Interviewer: How does a nanobody grip a site where exposed aromatic rings lie among polar and charged side chains, spread over helices and loops? That is the problem posed by this bacterial acylphosphatase.

The target sequence is: MLARHLILHGKVQGVFYRNWTVETARSLGLAGWVRNLADGTVEAHLEGDEGKVARMIEAMRDGPPRARVDRIEQRDAAPQTLQSFERR

The starting nanobody is: EVQLVESGGGVVQPGGSLRLSCAASGFTIRGQYIYWYRQAAGIERELIAAIFGRSSTDYVDSVKGRFTISRDNSENTMYLQMNSLRAEDTGLYYCATNRPGNIGGEPDYWGQGTLVTVSS

The predicted pose of the binder on its target:
Amino acid sequence: MLARHLILHGKVQGVFYRNWTVETARSLGLAGWVRNLADGTVEAHLEGDEGKVARMIEAMRDGPPRARVDRIEQRDAAPQTLQSFERR
Amino acid sequence: EVQLVESGGGVVQPGGSLRLSCAASGFTIRGQYIYWYRQAAGIERELIAAIFGRSSTDYVDSVKGRFTISRDNSENTMYLQMNSLRAEDTGLYYCATNRPGNIGGEPDYWGQGTLVTVSS
Repeated sequence: MLARHLILHGKVQGVFYRNWTVETARSLGLAGWVRNLADGTVEAHLEGDEGKVARMIEAMRDGPPRARVDRIEQRDAAPQTLQSFERR
Repeated sequence: EVQLVESGGGVVQPGGSLRLSCAASGFTIRGQYIYWYRQAAGIERELIAAIFGRSSTDYVDSVKGRFTISRDNSENTMYLQMNSLRAEDTGLYYCATNRPGNIGGEPDYWGQGTLVTVSS
């Protein structure tokens, strides 16, 4: 069980990023959440299998069409033992 | 050979409805990320609706509440139900998807497009 906290910068709001993230994370068996922040960034918490978390972060560098991810800030986080992946 | 073929376009009055179809061959659409784009004359194609994976959908504000994207896995076909059509909806409509196994970035496969004309 690994947990990571992310802040994504770029053209990441208004481009279907949150719904793309929810479905992609669920397909990898990850739990967590994703939300828009007022400063135009996207914040996410990912938890689950270490390999799947890594794969999810690599997919998030591309994101959905029309997204442009300029930078992802990452840090270790405490697992929250969430049961699902949700949009917040 | 991967192929997407749109159909269902036509001429319709404002307020009318059309249902566009996108038949896929050479791959299965189950679990794919599926997109509809449209292109008005002199404008770049715009993404207007998406299905991500099994059932998550999203729409641009200009079509939200009027258009519905869907998929029938047993027919390997995607749909765009367009209601309350307006003159600004006139354009060429494309379905698109990524190469299997590729879940991010711009779509790799595109249909030929089907023309929708909303005449006032």

Designer: It has to cover the greasy surfaces without stranding the polar groups. All structures and changes in binding here are predictions, not measurements. Numbering runs sequentially along each chain, not by an antibody scheme, and each mutant is compared with the template, the best design so far.

Interviewer: What happens with F52V, S55N and D58I together in the binder's CDR2?

Designer: Computed binding goes down sharply. In the template, binder F52 lies against target F16, N19, W20, E23 and P64. Binder D58 touches target F16 and hydrogen-bonds to N19, while binder S55 only grazes target E23. The mutant cannot be placed reliably on the target, and no single mutation can take the blame.

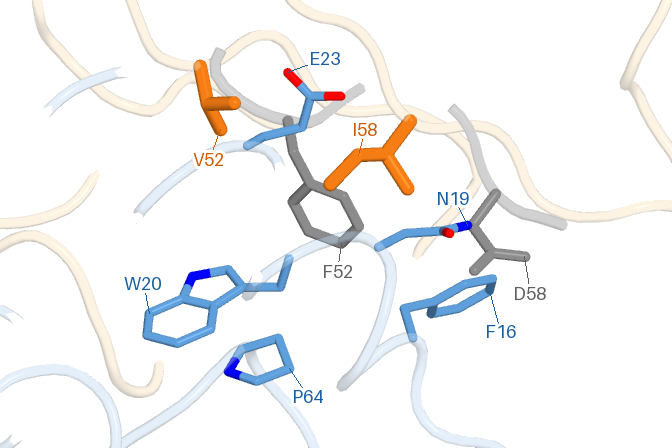
F52V and D58I near target F16, N19, W20, E23 and P64, with old side chains gray, new ones orange and target residues blue. Throughout, dashed lines are the polar contacts of just the one model drawn; a bond that most other predictions lack is treated as absent in the text.

Interviewer: And F52N alone?

Designer: It is predicted to be severely damaging. A small amide replaces the ring that rests against target F16 and W20, and no dependable binding geometry emerges. Asparagine probably offers too little nonpolar surface for that aromatic patch.

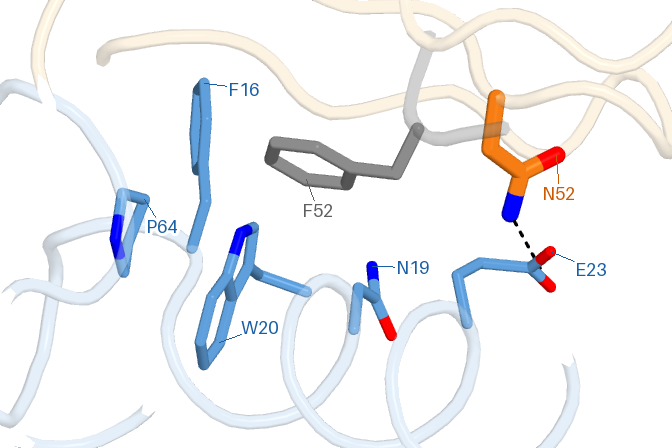
F52N beside target F16, N19, W20, E23 and P64.

Interviewer: What about F52T?

Designer: That mutant is far inferior by the score, again with an uncertain placement. Threonine has a methyl group, but presumably lacks the reach and hydrophobic bulk to stand in for phenylalanine.

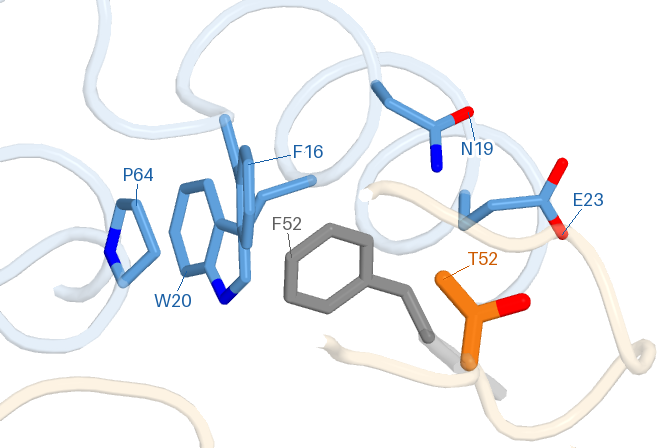
F52T beside target F16, N19, W20, E23 and P64.

Interviewer: How does Y59L, further along CDR2, fare?

Designer: It is predicted to be tolerated, with no real gain, so the template stays. Tyrosine and leucine both merely brush target F16, which suggests that the tyrosine ring contributes little to the interface.

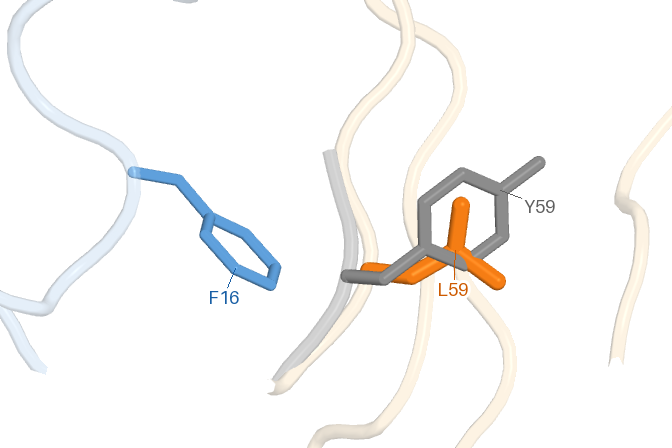
Y59L near target F16.

Interviewer: What does S56I do in the same loop?

Designer: Computed binding goes up, and this mutant becomes the template. Serine rests only against target E23, whereas isoleucine also reaches N19 and V22 on the same helix. The added nonpolar packing plausibly outweighs what is lost elsewhere: binder F52 leaves target P64, and binder E106 drops its hydrogen bond to the backbone of target R66.

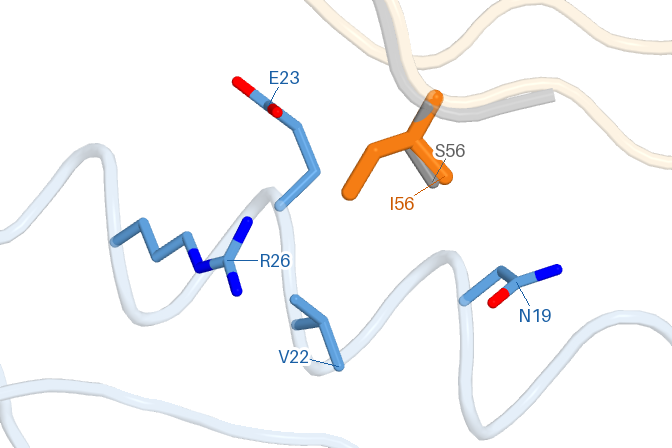
S56I with target N19, V22, E23 and R26.

Interviewer: With I56 in the binder, what about F52I?

Designer: It underperforms in silico. Isoleucine keeps the contacts with target N19, W20 and E23 but misses F16, and the return of binder E106's bond to target R66 does not compensate. A branched hydrocarbon seems to fit this surface less well than a broad, flat ring.

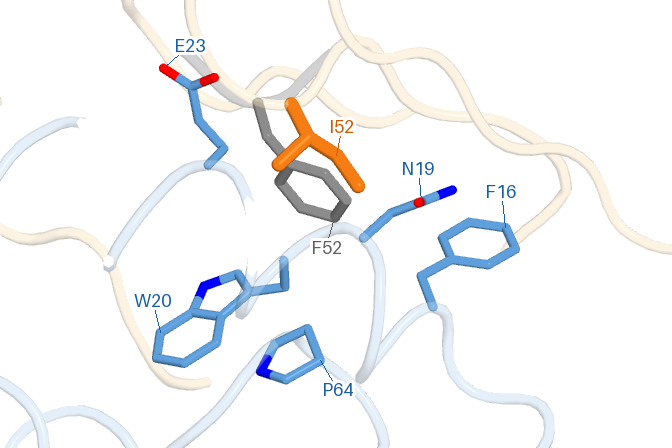
F52I among target F16, N19, W20, E23 and P64.

Interviewer: Over in CDR3, what comes of G105S?

Designer: The mutation is predicted to be damaging. Binder G105 forms a backbone-to-backbone hydrogen bond with target G63. Serine loses it and only skims target D62, G63 and P65, although binder F52 regains target P64. Even a small side chain may keep the backbones from meeting.

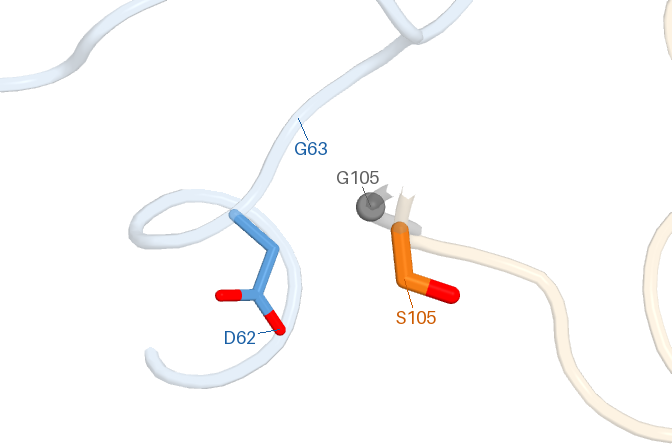
G105S next to target D62 and G63.

Interviewer: What is the effect of D58T in CDR2?

Designer: The mutant is far inferior by the score. The template's aspartate sits against target F16 and N19 and hydrogen-bonds to N19. With threonine, the modelled complex is too uncertain to assign contacts. A hydroxyl may be a poor substitute for the carboxylate as a partner for that amide.

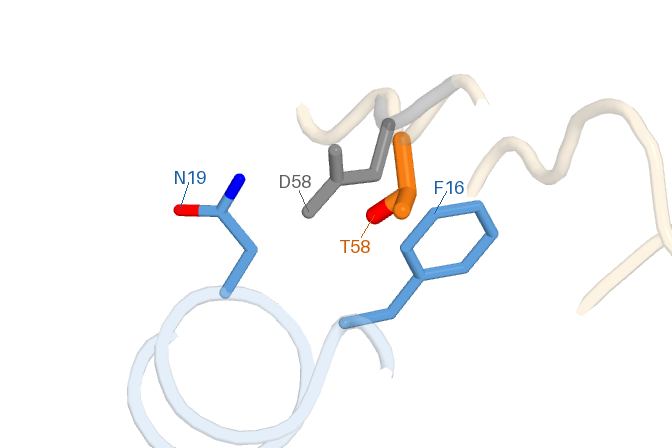
D58T, laid onto the template's pose, with target F16 and N19.

Interviewer: And G104R, in CDR3?

Designer: Computed binding goes down steeply. The glycine hardly touches the target, while arginine forms a salt bridge with target D62, lies against A59 and hydrogen-bonds to the backbone of E58. However, the backbone hydrogen bonds from binder I103 to target W20 and from binder G105 to target G63 disappear. I infer that fitting in the arginine unseats the loop, at a cost its new contacts cannot repay.

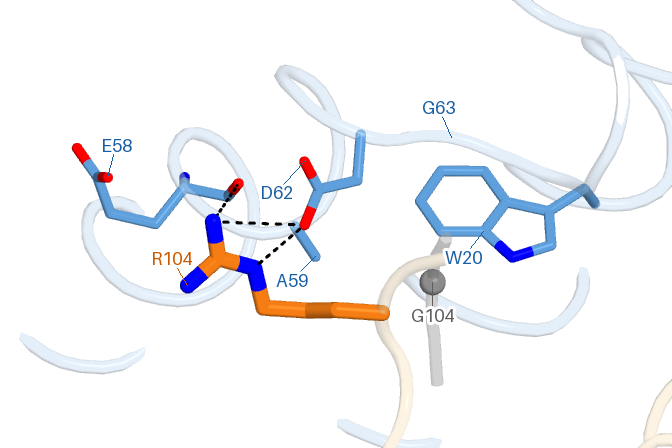
G104R with target W20, E58, A59, D62 and G63.

Interviewer: Suppose F52D is combined with the CDR3 mutations G101D and E106V?

Designer: The combination underperforms badly in silico and yields no trustworthy complex. In the template, binder G101 has no stable target contact and binder E106 only grazes target P65. A charge in place of the binder's F52 ring is a likely culprit, given the other mutants there, but the effects cannot be separated.

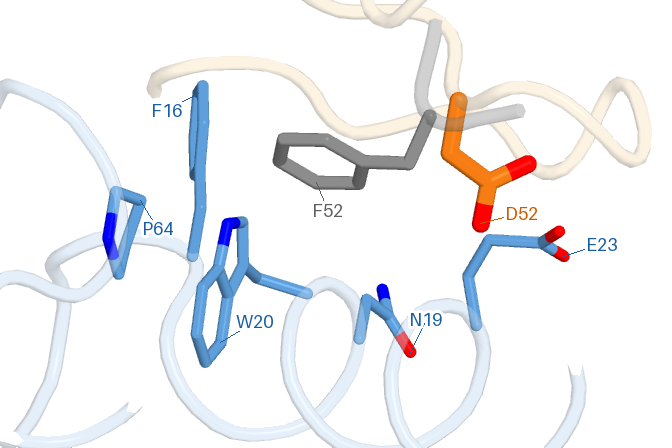
F52D, laid onto the template's pose, with target F16, N19, W20, E23 and P64.

Interviewer: Back in CDR2, what is the result of S55G?

Designer: It is predicted to be advantageous and joins S56I in the template. Serine has no lasting contact and glycine only brushes target E23, but the neighbours shift. Binder R54 now rests on target E23 and S27, and binder I56 gains a backbone hydrogen bond to E23, while binder F52 leaves target F16. Glycine's backbone freedom may let the loop settle against the helix.

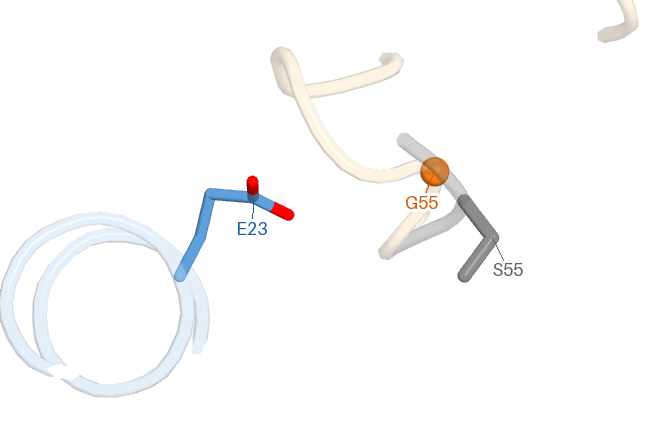
S55G near target E23.

Interviewer: How does R54Y compare?

Designer: Computed binding is essentially unchanged, and the template keeps arginine. Tyrosine makes the same backbone hydrogen bond to target E23 and the same contacts with E23 and S27. Arginine's positive charge therefore looks dispensable, even beside a glutamate.

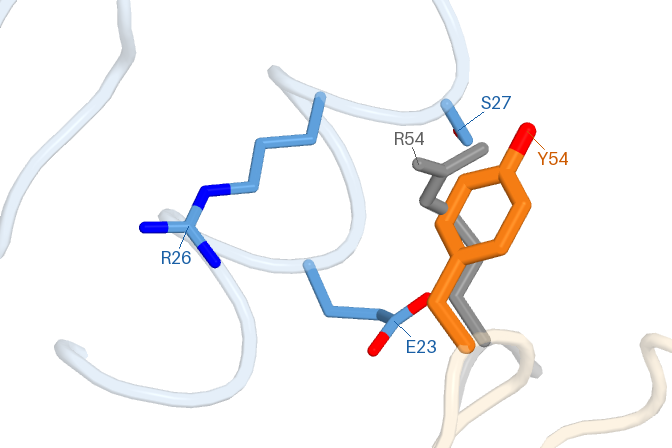
R54Y with target E23, R26 and S27.

Interviewer: What about G53K, next door?

Designer: This mutant is inferior by the score. Where glycine scarcely meets target E23, lysine makes a backbone hydrogen bond to it and leans on target S27, but binder R54 loses its own contact with S27. Lysine may simply displace its neighbour while restricting the loop's shape.

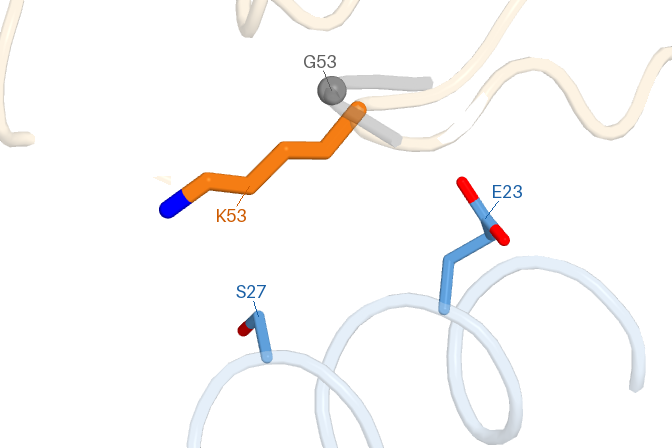
G53K beside target E23 and S27.

Interviewer: What does D58T do now that the template carries G55?

Designer: Once more, computed binding goes down a long way. This time the contacts can be read: threonine still touches target F16 and hydrogen-bonds to N19, but no longer nestles against N19 as aspartate does. Binder I56 also loses its backbone hydrogen bond to target E23. These modest changes only partly explain so large a drop, though they suggest that aspartate helps position the whole loop.

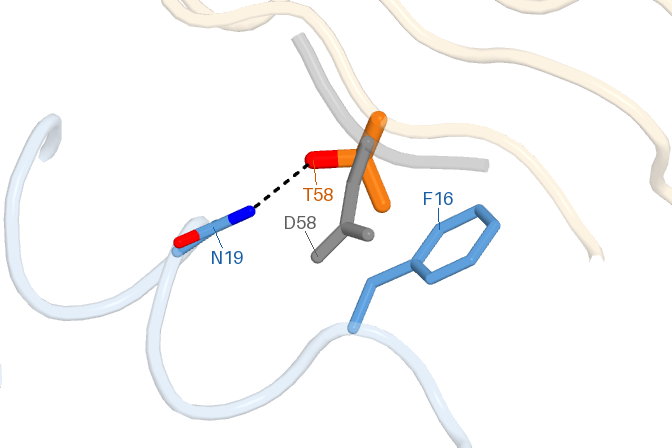
D58T beside target F16 and N19.

Interviewer: Turning to CDR1, how does Y33V fare?

Designer: It underperforms in silico. The tyrosine lies against target W20 and E23 and hydrogen-bonds to T24, whereas valine makes no lasting contact, presumably because it is too short. CDR2 changes too: binder G53 gains a backbone hydrogen bond to target E23, but binder I56 loses its own, and binder R54 comes away from target S27.

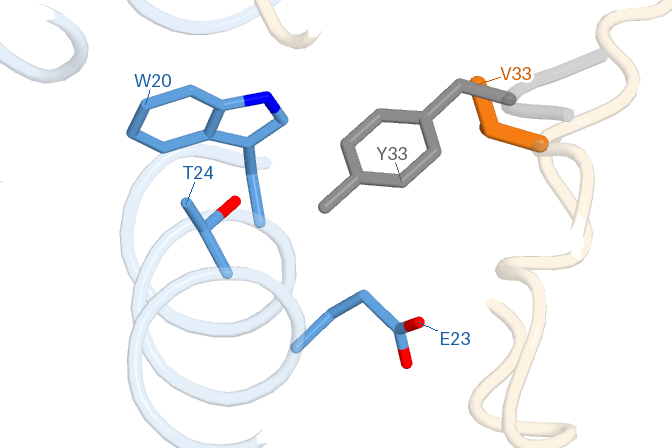
Y33V with target W20, E23 and T24.

Interviewer: What about I34M in CDR1, together with N102R and I103M in CDR3?

Designer: This mutant outperforms the template in silico, and all three mutations are carried forward. Binder positions 34 and 102 have no consistent contact with the target before or after. Binder M103 keeps isoleucine's backbone hydrogen bond to target W20 and its contact with T24, but gives up A59. The contacts do not explain the gain, and it cannot be assigned to any one mutation.

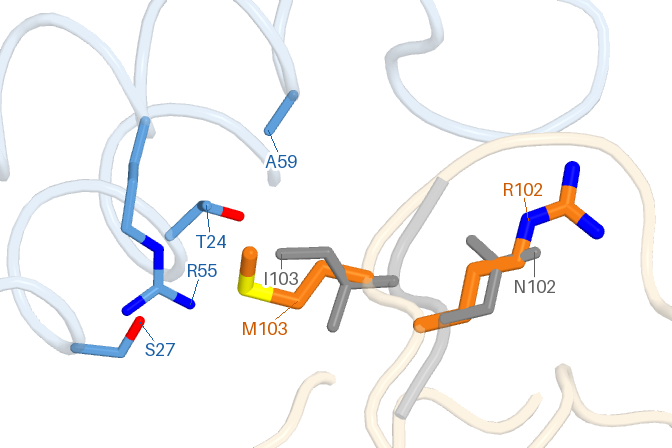
I103M and N102R near target T24, S27, R55 and A59.

Interviewer: What if the charge at binder position 58 is reversed, with D58R?

Designer: That is predicted to be highly damaging. Like aspartate, arginine touches target F16 and N19 and hydrogen-bonds to N19, but it brings a positive charge close to target R87. Meanwhile binder I56 lifts off target N19 and V22, and binder T57 loses its backbone hydrogen bond to N19. Repulsion and extra bulk may both push this stretch of CDR2 from the helix.

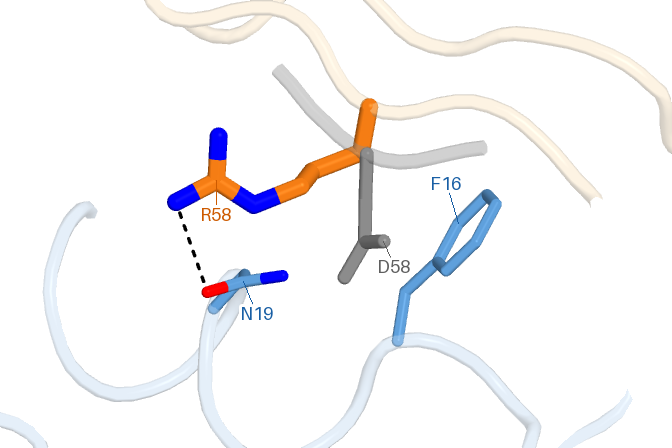
D58R beside target F16 and N19.

Interviewer: And R54H, in the same loop?

Designer: It is about level by the score, so arginine stays. Histidine retains the backbone hydrogen bond to target E23 and the contacts with E23 and S27. It adds a side-chain hydrogen bond to E23, while binder I56 loses its backbone bond to that glutamate, so the two changes may cancel.

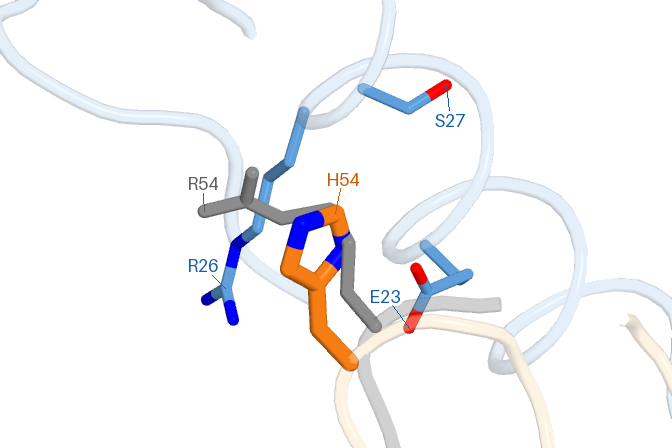
R54H with target E23, R26 and S27.

Interviewer: Which design ranks highest overall?

Designer: The one carrying I34M, S55G, S56I, N102R and I103M. It is far superior to the starting nanobody by the score, and its interface is predicted with confidence.

Its sequence is: EVQLVESGGGVVQPGGSLRLSCAASGFTIRGQYMYWYRQAAGIERELIAAIFGRGITDYVDSVKGRFTISRDNSENTMYLQMNSLRAEDTGLYYCATNRPGRMGGEPDYWGQGTLVTVSS

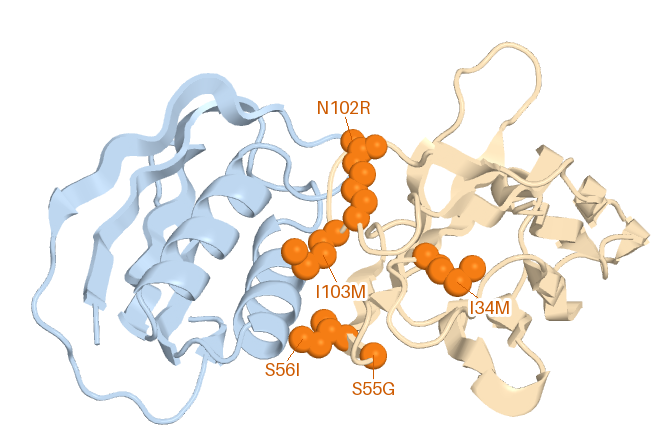
The whole final complex, with the target pale blue, the binder pale orange and the side chains that differ from the start as orange spheres.

Interviewer: So what does this target want from a binder?

Designer: The predictions favor a CDR2 that lies close along the target helix bearing N19, W20 and E23. On the binder, that means a phenylalanine ring at 52 against target W20, a hydrophobic isoleucine at 56 reaching target V22, and aspartate at 58 bonded to target N19. Glycines are favored at binder 53 and 55, in a stretch from 53 to 56 whose backbone hydrogen-bonds to target E23. From CDR1, binder Y33 supplies both a ring for target W20 and a hydroxyl for T24.

Around that core, binder L47, A50 and V60 cover target F16, and binder Y35, E106 and P107 meet target P65, though no mutant isolates their roles. In CDR3, the predictions favor glycines at 104 and 105, with the loop's backbone bonds to target W20 and G63 intact. Binder positions 54 and 59 look more forgiving.

The things to avoid on the binder are smaller or polar replacements at 52, a short side chain at 33, threonine or arginine at 58, and added bulk at 53, 104 or 105, even when it offers a new salt bridge.